# A Lysine on a Greasy Face: Shaping a Nanobody Interface

One lysine stands out on this site, a basic side chain at the edge of a surface built mostly from leucine, valine, methionine, phenylalanine and proline. The protein is a polyketide cyclase / dehydrase and lipid transport protein from *Porphyromonas*, and the sequence used may be one domain of it. The binder is a nanobody, a single antibody domain that reaches its target mainly through three loops. No laboratory measurements stand behind what follows: the structures and the binding effects alike are computed predictions.

Target sequence: MEVINSRSFTLKKDIQTVFGIASKPSVLSGLLAKVGDKLPLKDVSLSDDSFGFDAPMVGQIKFVRSADSTPNLIRYKAESAAVPLGFLIHMKEAGEHTDMQLSVEADIPSFLKGMVMSKLSPGLEKAADMLEKIDFDRLKL

Starting nanobody sequence: DVQLQASGGGSVQAGGSLRLSCVASQNLGLGYAVGWYRQVPGSQRERVALIFLIFADYAGSVEGRFTISRDNAKNSIYLQMNNLKPEDSAVYYCRAQRNGSYWGQGTQVTVSS

Predicted structure:
Amino acid sequence: MEVINSRSFTLKKDIQTVFGIASKPSVLSGLLAKVGDKLPLKDVSLSDDSFGFDAPMVGQIKFVRSADSTPNLIRYKAESAAVPLGFLIHMKEAGEHTDMQLSVEADIPSFLKGMVMSKLSPGLEKAADMLEKIDFDRLKL
Amino acid sequence: DVQLQASGGGSVQAGGSLRLSCVASQNLGLGYAVGWYRQVPGSQRERVALIFLIFADYAGSVEGRFTISRDNAKNSIYLQMNNLKPEDSAVYYCRAQRNGSYWGQGTQVTVSS
Repeated sequence: MEVINSRSFTLKKDIQTVFGIASKPSVLSGLLAKVGDKLPLKDVSLSDDSFGFDAPMVGQIKFVRSADSTPNLIRYKAESAAVPLGFLIHMKEAGEHTDMQLSVEADIPSFLKGMVMSKLSPGLEKAADMLEKIDFDRLKL
Repeated sequence: DVQLQASGGGSVQAGGSLRLSCVASQNLGLGYAVGWYRQVPGSQRERVALIFLIFADYAGSVEGRFTISRDNAKNSIYLQMNNLKPEDSAVYYCRAQRNGSYWGQGTQVTVSS
């Protein structure tokens, strides 16, 4: 099991509000309608406990929130049991703000580790960059 | 045991296009790394393109010109080869890998000046 992490970053919002958004993707449906075409993802779907998108060469991928998720660690697992792929959101209270780090865990054959790391690490860093810029006070959530 | 059947090779002029196909005897799922390799006589097989999960990787000499894809419903793997060059001439093999490795039979691609 390989784990790939983003840098740690701070969201300028309290952990309970961030948790409410991160644990319930459907909360972002309005925002997705406004800025969805600016995302590097196609056919994004959001529900109360899952999110999905159309991945090139693979088709639709859906991540479902695990029942063992907590405010400090939210775990989404890829729906396909044949490919154990998890997306993790680590959160820690930082005063009135939230420290966050994104992770992907995957059962990756060792001969593919270099290729997967070279593709995935920059993607996680870009996601961290985008999330860090969110102005939660301007979101109507 | 997985059997792979490669096809779609042929002769084209430089600048032309070909689409290679590889059909697997069973559904491979997302857990297999699938790819295309090529070989000229006297050389080792070199990886041309590889797909695993949502990731694709290409040899530098073909990046921007070749596109690998898969269609799991048809148990098929494809290589779209555009803007072909004489140095792309080779026997092309498809491969599926998880714990072991399965190879298709070669299909010849010949690109003339």

Residues are numbered sequentially along each chain, not by an antibody scheme.

## The Site and the Starting Contacts

The lysine is target Lys119. It lies on a helix that also presents Phe111, Leu112, Met115, Val116 and Leu120. Beside the helix, strand residues Ala55, Val58, Ile61 and Leu85 form a second greasy patch, bordered by loops that carry Met57 and Ala81 to Pro84.

In the starting model, the binder's second loop does most of the work. Its Phe55 lies against Met115, Val116, Lys119 and Leu120, its Ile54 meets the strand patch, and the backbone of its Ala56 hydrogen-bonds to Lys119. From the first loop, Leu30 touches Val58 and Val83 while Ala33 touches Phe111 and Leu112. From the third, Gln97 reaches Phe111.

## The Second Loop Across Helix and Strands

The first step pairs two replacements in the second loop, Ile54Leu and Phe55Tyr. The pair is disfavored by the calculation, and the working design stays as it was. Ile54 had contacted target Ala55, Val58 and Ile61, and Phe55 the helix around Lys119; the model places neither new side chain reliably. Tyrosine's added hydroxyl may sit poorly among greasy neighbors, but the two changes cannot be separated.

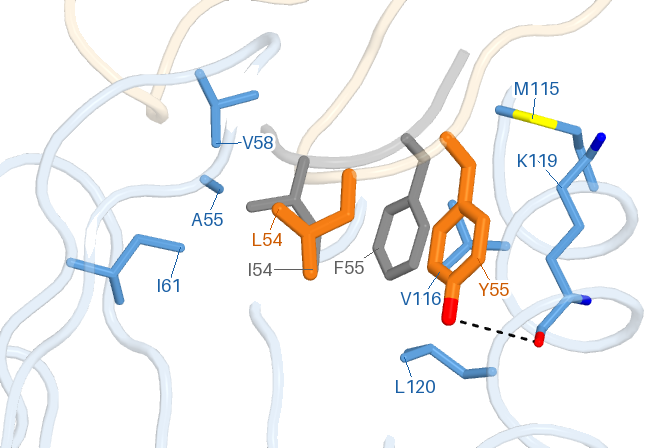
Close-up of Ile54Leu and Phe55Tyr, with the old side chains in gray, the new ones in orange, and target residues including Ala55, Val58, Met115 and Lys119 in blue. The close-ups each come from a single predicted structure, whose polar contacts are dashed; some don't hold up in repeat predictions, and the text doesn't count them.

Phe55Met comes next, alone. Computed binding goes down, and phenylalanine is kept. The original ring touches Met115, Val116, Lys119 and Leu120, whereas the position of the methionine is left uncertain. Methionine is also large and greasy, so the contacts do not explain the loss.

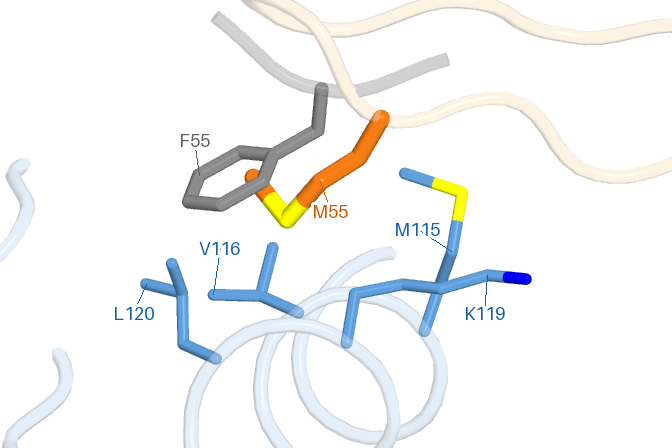
Close-up of Phe55Met beside target Met115, Val116, Lys119 and Leu120.

At the same position, the next step tries Phe55Gly. This too is disfavored by the calculation, and the working design is unchanged. The likely reason is simple: glycine has no side chain with which to replace the ring's contacts along the helix.

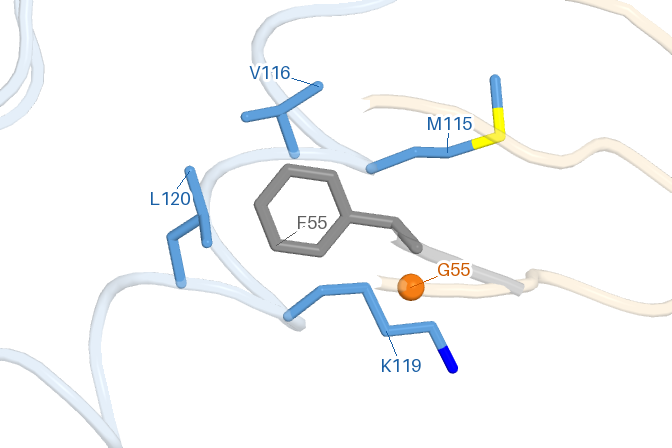
Close-up of Phe55Gly beside target Met115, Val116, Lys119 and Leu120.

Two residues earlier in the loop, the replacement is Leu53Tyr. The calculation ranks it below the working design, which keeps its leucine. Leu53 makes a small greasy contact with target Val83, and no dependable position emerges for the tyrosine. A bulkier side chain with a polar hydroxyl is probably less suited to this spot.

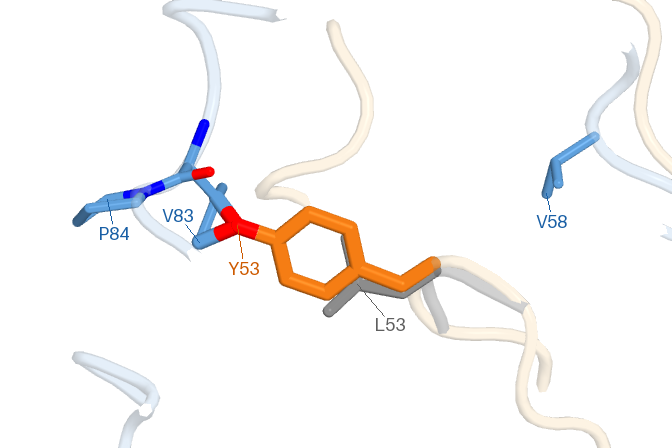
Close-up of Leu53Tyr near target Val58, Val83 and Pro84.

## The Third Loop Beside Phe111

Attention moves to the third loop with Gln97His. Computed binding goes up, and His97 enters the working design. Glutamine had touched only target Phe111; histidine reaches both Phe111 and Pro109. Its aromatic ring plausibly suits these two neighbors better than glutamine's polar chain does. The gain has costs elsewhere, since Ala33 loses Phe111 and Leu112 and Phe55 loses Val116, although Leu50 picks up Leu112.

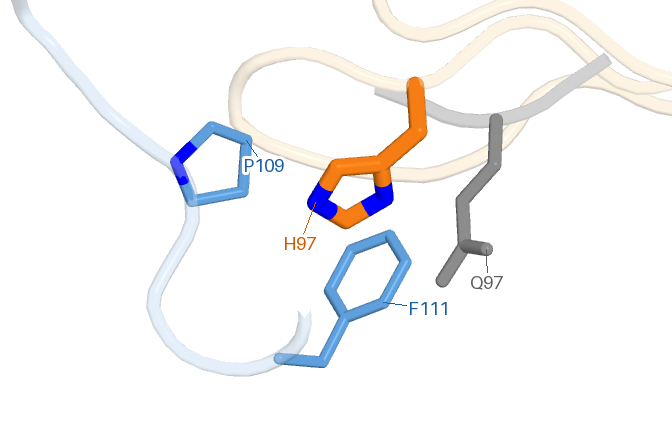
Close-up of Gln97His beside target Pro109 and Phe111.

With His97 in place, Phe55Met is tried again. It is once more disfavored, and Phe55 remains. This time the methionine can be placed: it touches Val116 and Lys119, while the phenylalanine it replaces touches Met115, Lys119 and Leu120. The narrower reach along the helix may account for the drop.

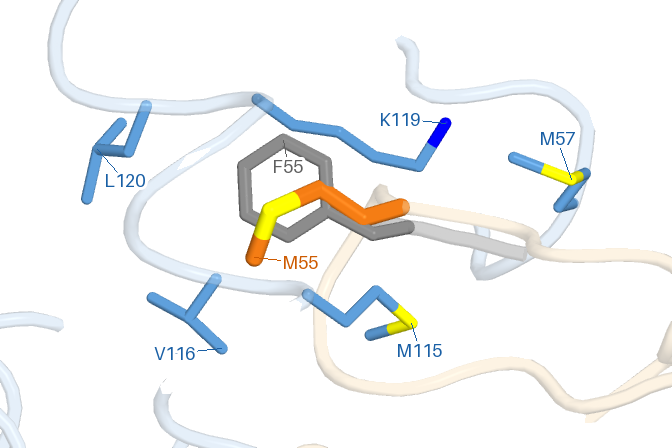
Close-up of Phe55Met with target Met57, Met115, Val116, Lys119 and Leu120.

The third loop returns with His97Arg. Computed binding falls sharply, so histidine stays. The contacts with Pro109 and Phe111 are no longer predicted with any certainty. Arginine is longer and charged and lacks the aromatic ring, which may make it a poor fit in this particular setting.

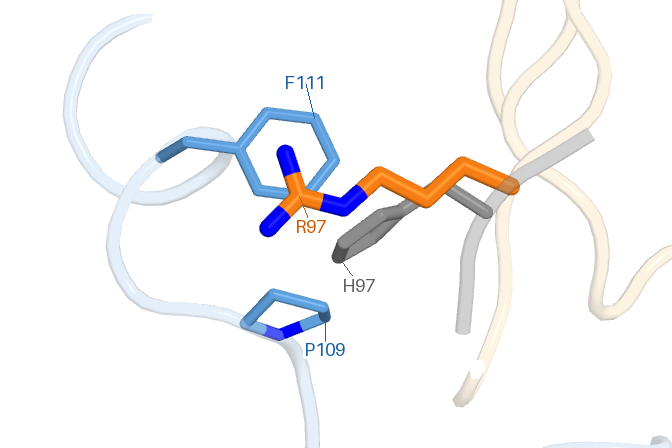
Close-up of His97Arg beside target Pro109 and Phe111.

## First and Second Loops Around the Strand Patch

Four replacements now arrive together: Leu30Ile and Leu53Val, with Phe55Leu and Ala56Ser. The calculation strongly disfavors the set, and none is carried forward. In the working design Leu30 meets Val58 and Ile61, Leu53 makes slight contact with Val58 and Leu85, Phe55 lies on the helix, and Ala56 touches Met57 while its backbone bonds to Lys119. None of the new residues has a trustworthy placement. Several greasy side chains shrink or change shape at once, which may loosen the fit, but no single change can be blamed.

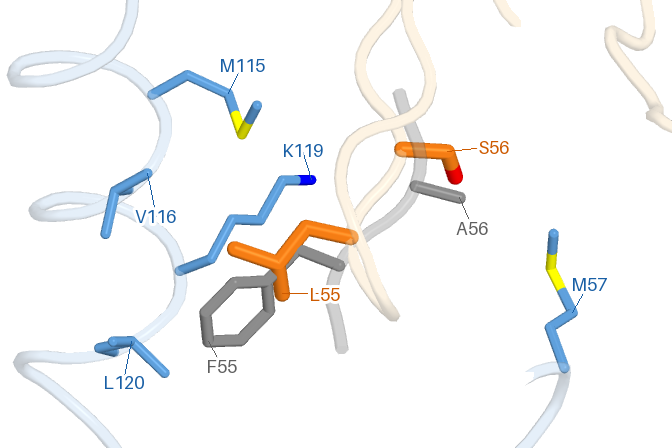
Close-up of Phe55Leu and Ala56Ser, with target Met57, Met115, Val116, Lys119 and Leu120.

In the first loop, the step is Gly29Asp. Computed binding drops by a large margin, and glycine is retained. Gly29 makes only a slight contact with target Ala82. Aspartate puts a negative charge beside that small nonpolar residue, a likely penalty, though the model does not show where the new side chain settles.

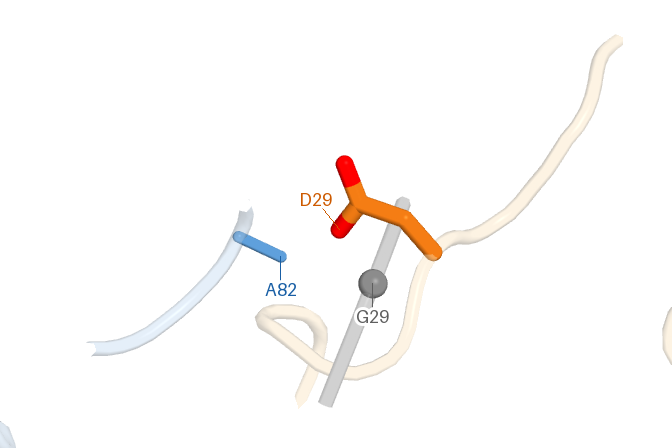
Close-up of Gly29Asp near target Ala82.

Back in the second loop, Asp57Leu is the replacement. It is disfavored by the calculation, and Asp57 stays. Both side chains touch Met115, so that contact is not the difference. What disappears is the hydrogen bond from the backbone of neighboring Ala56 to Lys119, while the backbone of Leu30 gains one with the backbone of Ala82. Leucine also removes a negative charge from the neighborhood of a lysine, which probably counts against it.

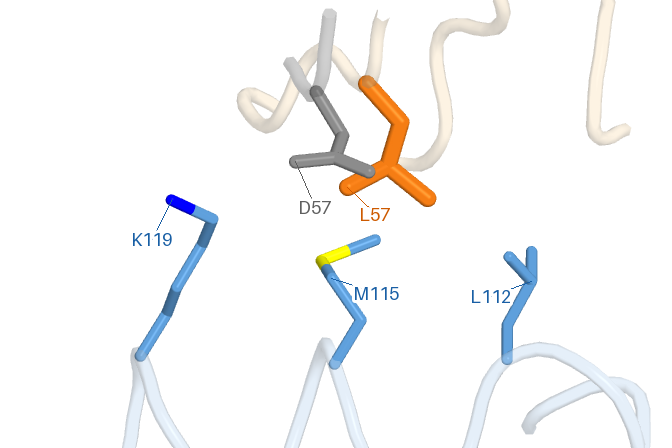
Close-up of Asp57Leu with target Leu112, Met115 and Lys119.

The strand patch is probed directly with Ile54Ala. Computed binding goes down, and isoleucine is kept. In the current model Ile54 touches target Ala55; the alanine has no clearly predicted contacts. Its much smaller side chain probably covers too little of the patch.

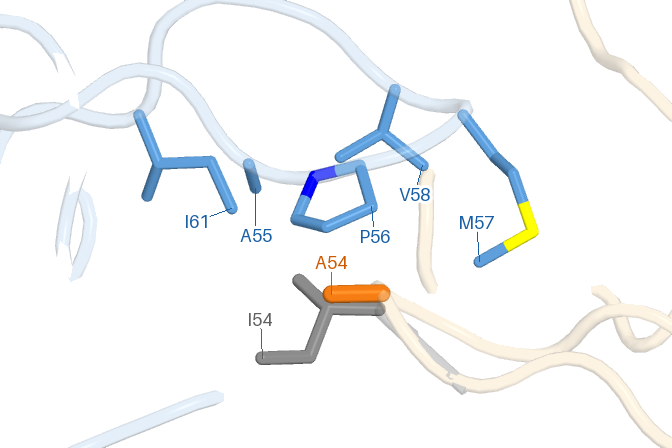
Close-up of Ile54Ala, with the variant laid onto the earlier design's pose, near target Ala55, Pro56, Met57, Val58 and Ile61.

## Three Loops and the Strand Patch

The next step combines Gly31Arg, Ile54Phe, His97Arg and Arg98Gly. The set is favored by the calculation, and all four enter the working design. Gly31 had barely met Ala82. Arg31 forms a salt bridge with target Asp107, its side chain hydrogen-bonds to the backbone of Ala81, and it touches Pro84. Phe54 spreads from Ala55 to Val58, Ile61 and Leu85. Arg97 keeps Phe111 but gives up Pro109, and Gly98 has no steady contact.

The binder also shifts on the target. Ala33 regains Phe111 and Leu112 and Leu30 gains Ala82, while Leu50 loses Leu112, Phe52 loses Pro109 and Phe55 loses Met115. Opposite charges at Arg31 and Asp107 offer a plausible source of the gain, but the credit belongs to the group. His97Arg was strongly disfavored alone, so its acceptance here appears to depend on its surroundings.

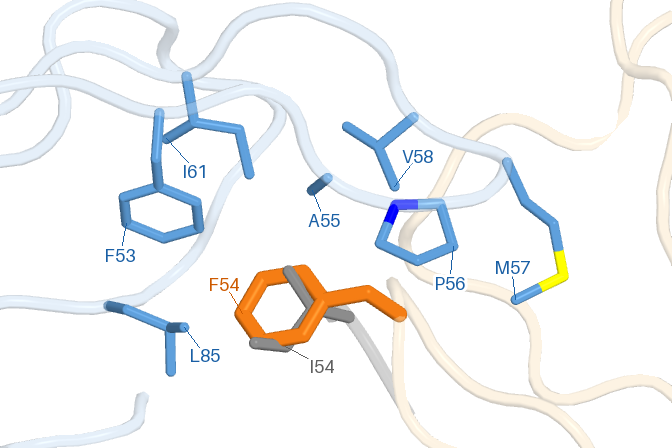
Close-up of Ile54Phe among target Phe53, Ala55, Pro56, Met57, Val58, Ile61 and Leu85.

Two first-loop replacements follow, Arg31Leu and Ala33Leu. Computed binding falls heavily, and both original residues stay. Leucine has no charge with which to keep the salt bridge to Asp107, a likely part of the loss. Ala33, which touches Phe111 and Leu112, becomes bulkier at the same time, so the two effects remain entangled.

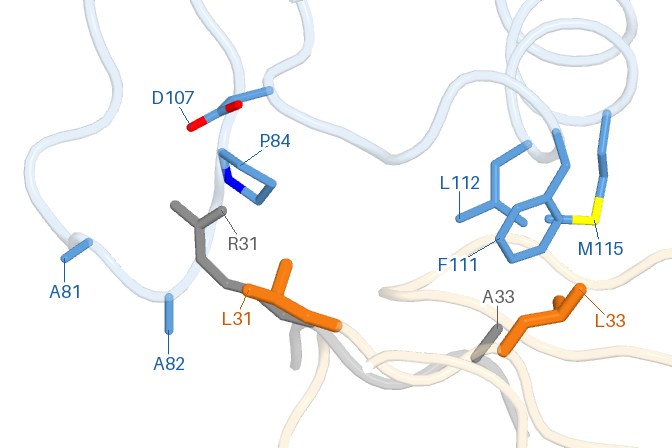
Close-up of Arg31Leu and Ala33Leu near target Ala81, Pro84, Asp107, Phe111 and Leu112.

## The Lysine End of the Helix

Near Lys119, Ala56Ile and Asp57Tyr are made together. The pair is strongly disfavored, leaving Ala56 and Asp57 in the working design. There, the backbone of residue 56 hydrogen-bonds to Lys119 and Asp57 touches Met115; neither arrangement is reliably predicted in the variant. Loss of aspartate's negative charge near the lysine may contribute, but this step does not isolate it.

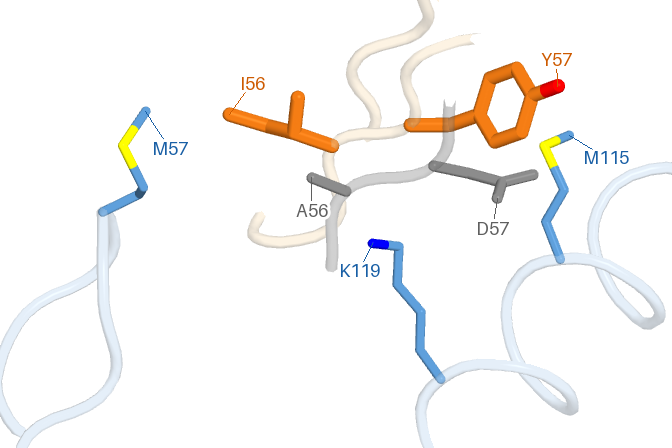
Close-up of Ala56Ile and Asp57Tyr with target Met57, Met115 and Lys119.

Phe55Met now appears alongside Ala56Ile. The pair is favored by the calculation, and both replacements are carried forward. Met55 touches the same residues as the phenylalanine before it, Val116, Lys119 and Leu120. Ile56 retains the backbone hydrogen bond to Lys119 and adds contact with Met57, while neighboring Phe54 gains Pro56 and Leu120. The added greasy contact probably helps. Methionine was disfavored alone in earlier backgrounds, so its acceptance may depend on Ile56, on the changed pose, or on both.

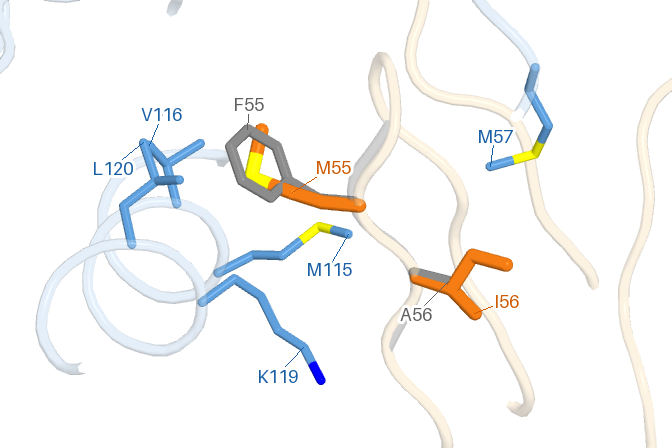
Close-up of Phe55Met and Ala56Ile with target Met57, Met115, Val116, Lys119 and Leu120.

## Loops Changed in Concert

Leu50Arg, Phe54Ala, Asp57Tyr and Arg97Gln form the next set. Computed binding falls by a wide margin, and none is kept. In the working design Leu50 touches Met115, Phe54 spans Ala55, Pro56, Ile61, Leu85 and Leu120, Asp57 forms a salt bridge with Lys119, and Arg97 touches Phe111. The set removes both the large ring and the aspartate's charge, a reasonable explanation for a large loss, though the shares are unknown.

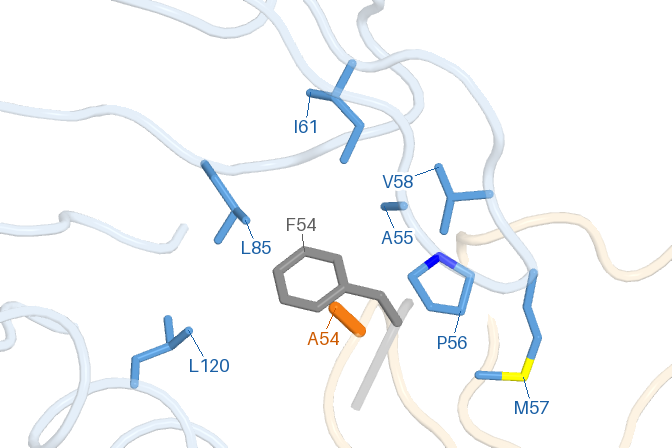
Close-up of Phe54Ala, with the variant laid onto the earlier design's pose, near target Ala55, Pro56, Ile61, Leu85 and Leu120.

Another set brings Leu50Phe, Phe54Leu, Ile56Val and Arg97Gly. It is strongly disfavored, and the working design is untouched. The changes bear on contacts with Met115, the strand patch, Met57 and Phe111, and the model gives no dependable position for any new residue. Phe54, Ile56 and Arg97 all become smaller, so lost coverage is a fair inference, without a single culprit.

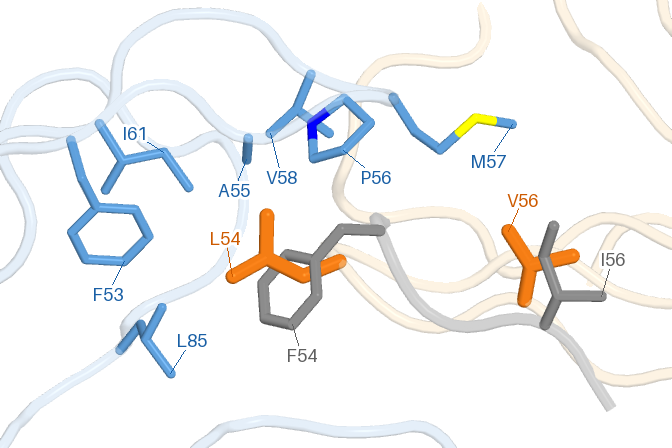
Close-up of Phe54Leu and Ile56Val near target Ala55, Pro56, Met57, Val58, Ile61 and Leu85.

Arg31Ala, Phe52Tyr, Phe54Ala and Met55Leu are then made as a group. The calculation again ranks the result far below the working design, which keeps all four of its residues. Alanine cannot form Arg31's salt bridge with Asp107, nor can it match Phe54's reach across the strand patch. Phe52, which meets Ile108, Leu112, Met115 and Val116, and Met55, on Val116, Lys119 and Leu120, change as well, so the loss cannot be divided among them.

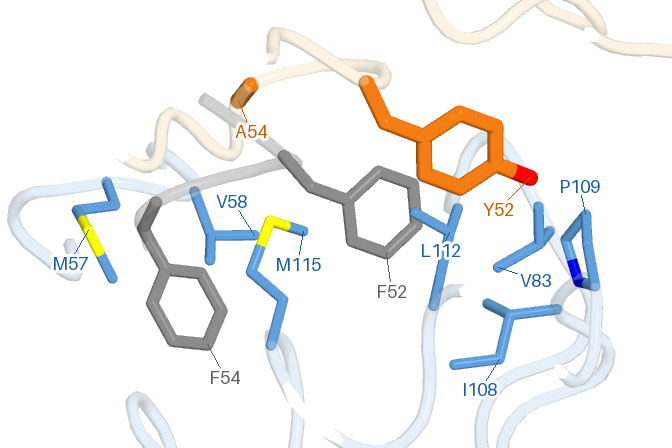
Close-up of Phe52Tyr and Phe54Ala near target Met57, Val58, Ile108, Leu112 and Met115.

## The Final Design

The best design is the one that carries Arg31, Phe54, Met55, Ile56, Arg97 and Gly98. Its computed binding is far better than that of the starting nanobody, although its interface is predicted with only moderate confidence.

Final nanobody sequence: DVQLQASGGGSVQAGGSLRLSCVASQNLGLRYAVGWYRQVPGSQRERVALIFLFMIDYAGSVEGRFTISRDNAKNSIYLQMNNLKPEDSAVYYCRARGNGSYWGQGTQVTVSS

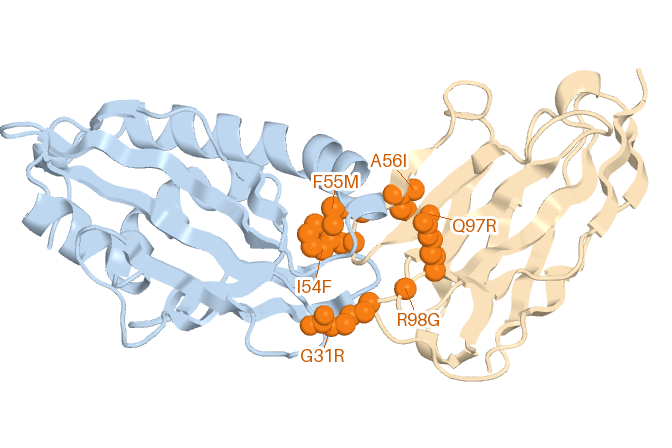
The whole final complex, with the target in pale blue, the binder in pale orange, and side chains that differ from the start as orange spheres.

## What This Target Wants from a Binder

The predictions favor a broad greasy second loop anchored by charge at both ends. At position 54, a large aromatic side chain suits the strand patch. Alanine is disfavored there on its own, and leucine appears only in disfavored combinations. Position 55 needs a sizeable greasy side chain over the helix: glycine fails alone, and methionine is favored only together with Ile56. At 56, isoleucine adds contact with Met57 while the backbone holds Lys119.

Position 57 should stay aspartate, facing Lys119; leucine is disfavored alone, and tyrosine only in company. At 31, arginine can pair with Asp107, and both sets that remove it lose heavily, though it was never tested by itself. Leucine is the safer choice at 53, and glycine at 29, where aspartate is strongly disfavored. Leu50, Phe52 and a small Ala33 are worth keeping, on weaker evidence, because they changed only within groups.

Position 97 depends most visibly on context. Histidine improves on glutamine in the early design, while arginine is poor alone but accepted with its companions. What to avoid, then, is shrinking the greasy contacts, placing unpaired charge against them, or removing the charges that face Asp107 and Lys119.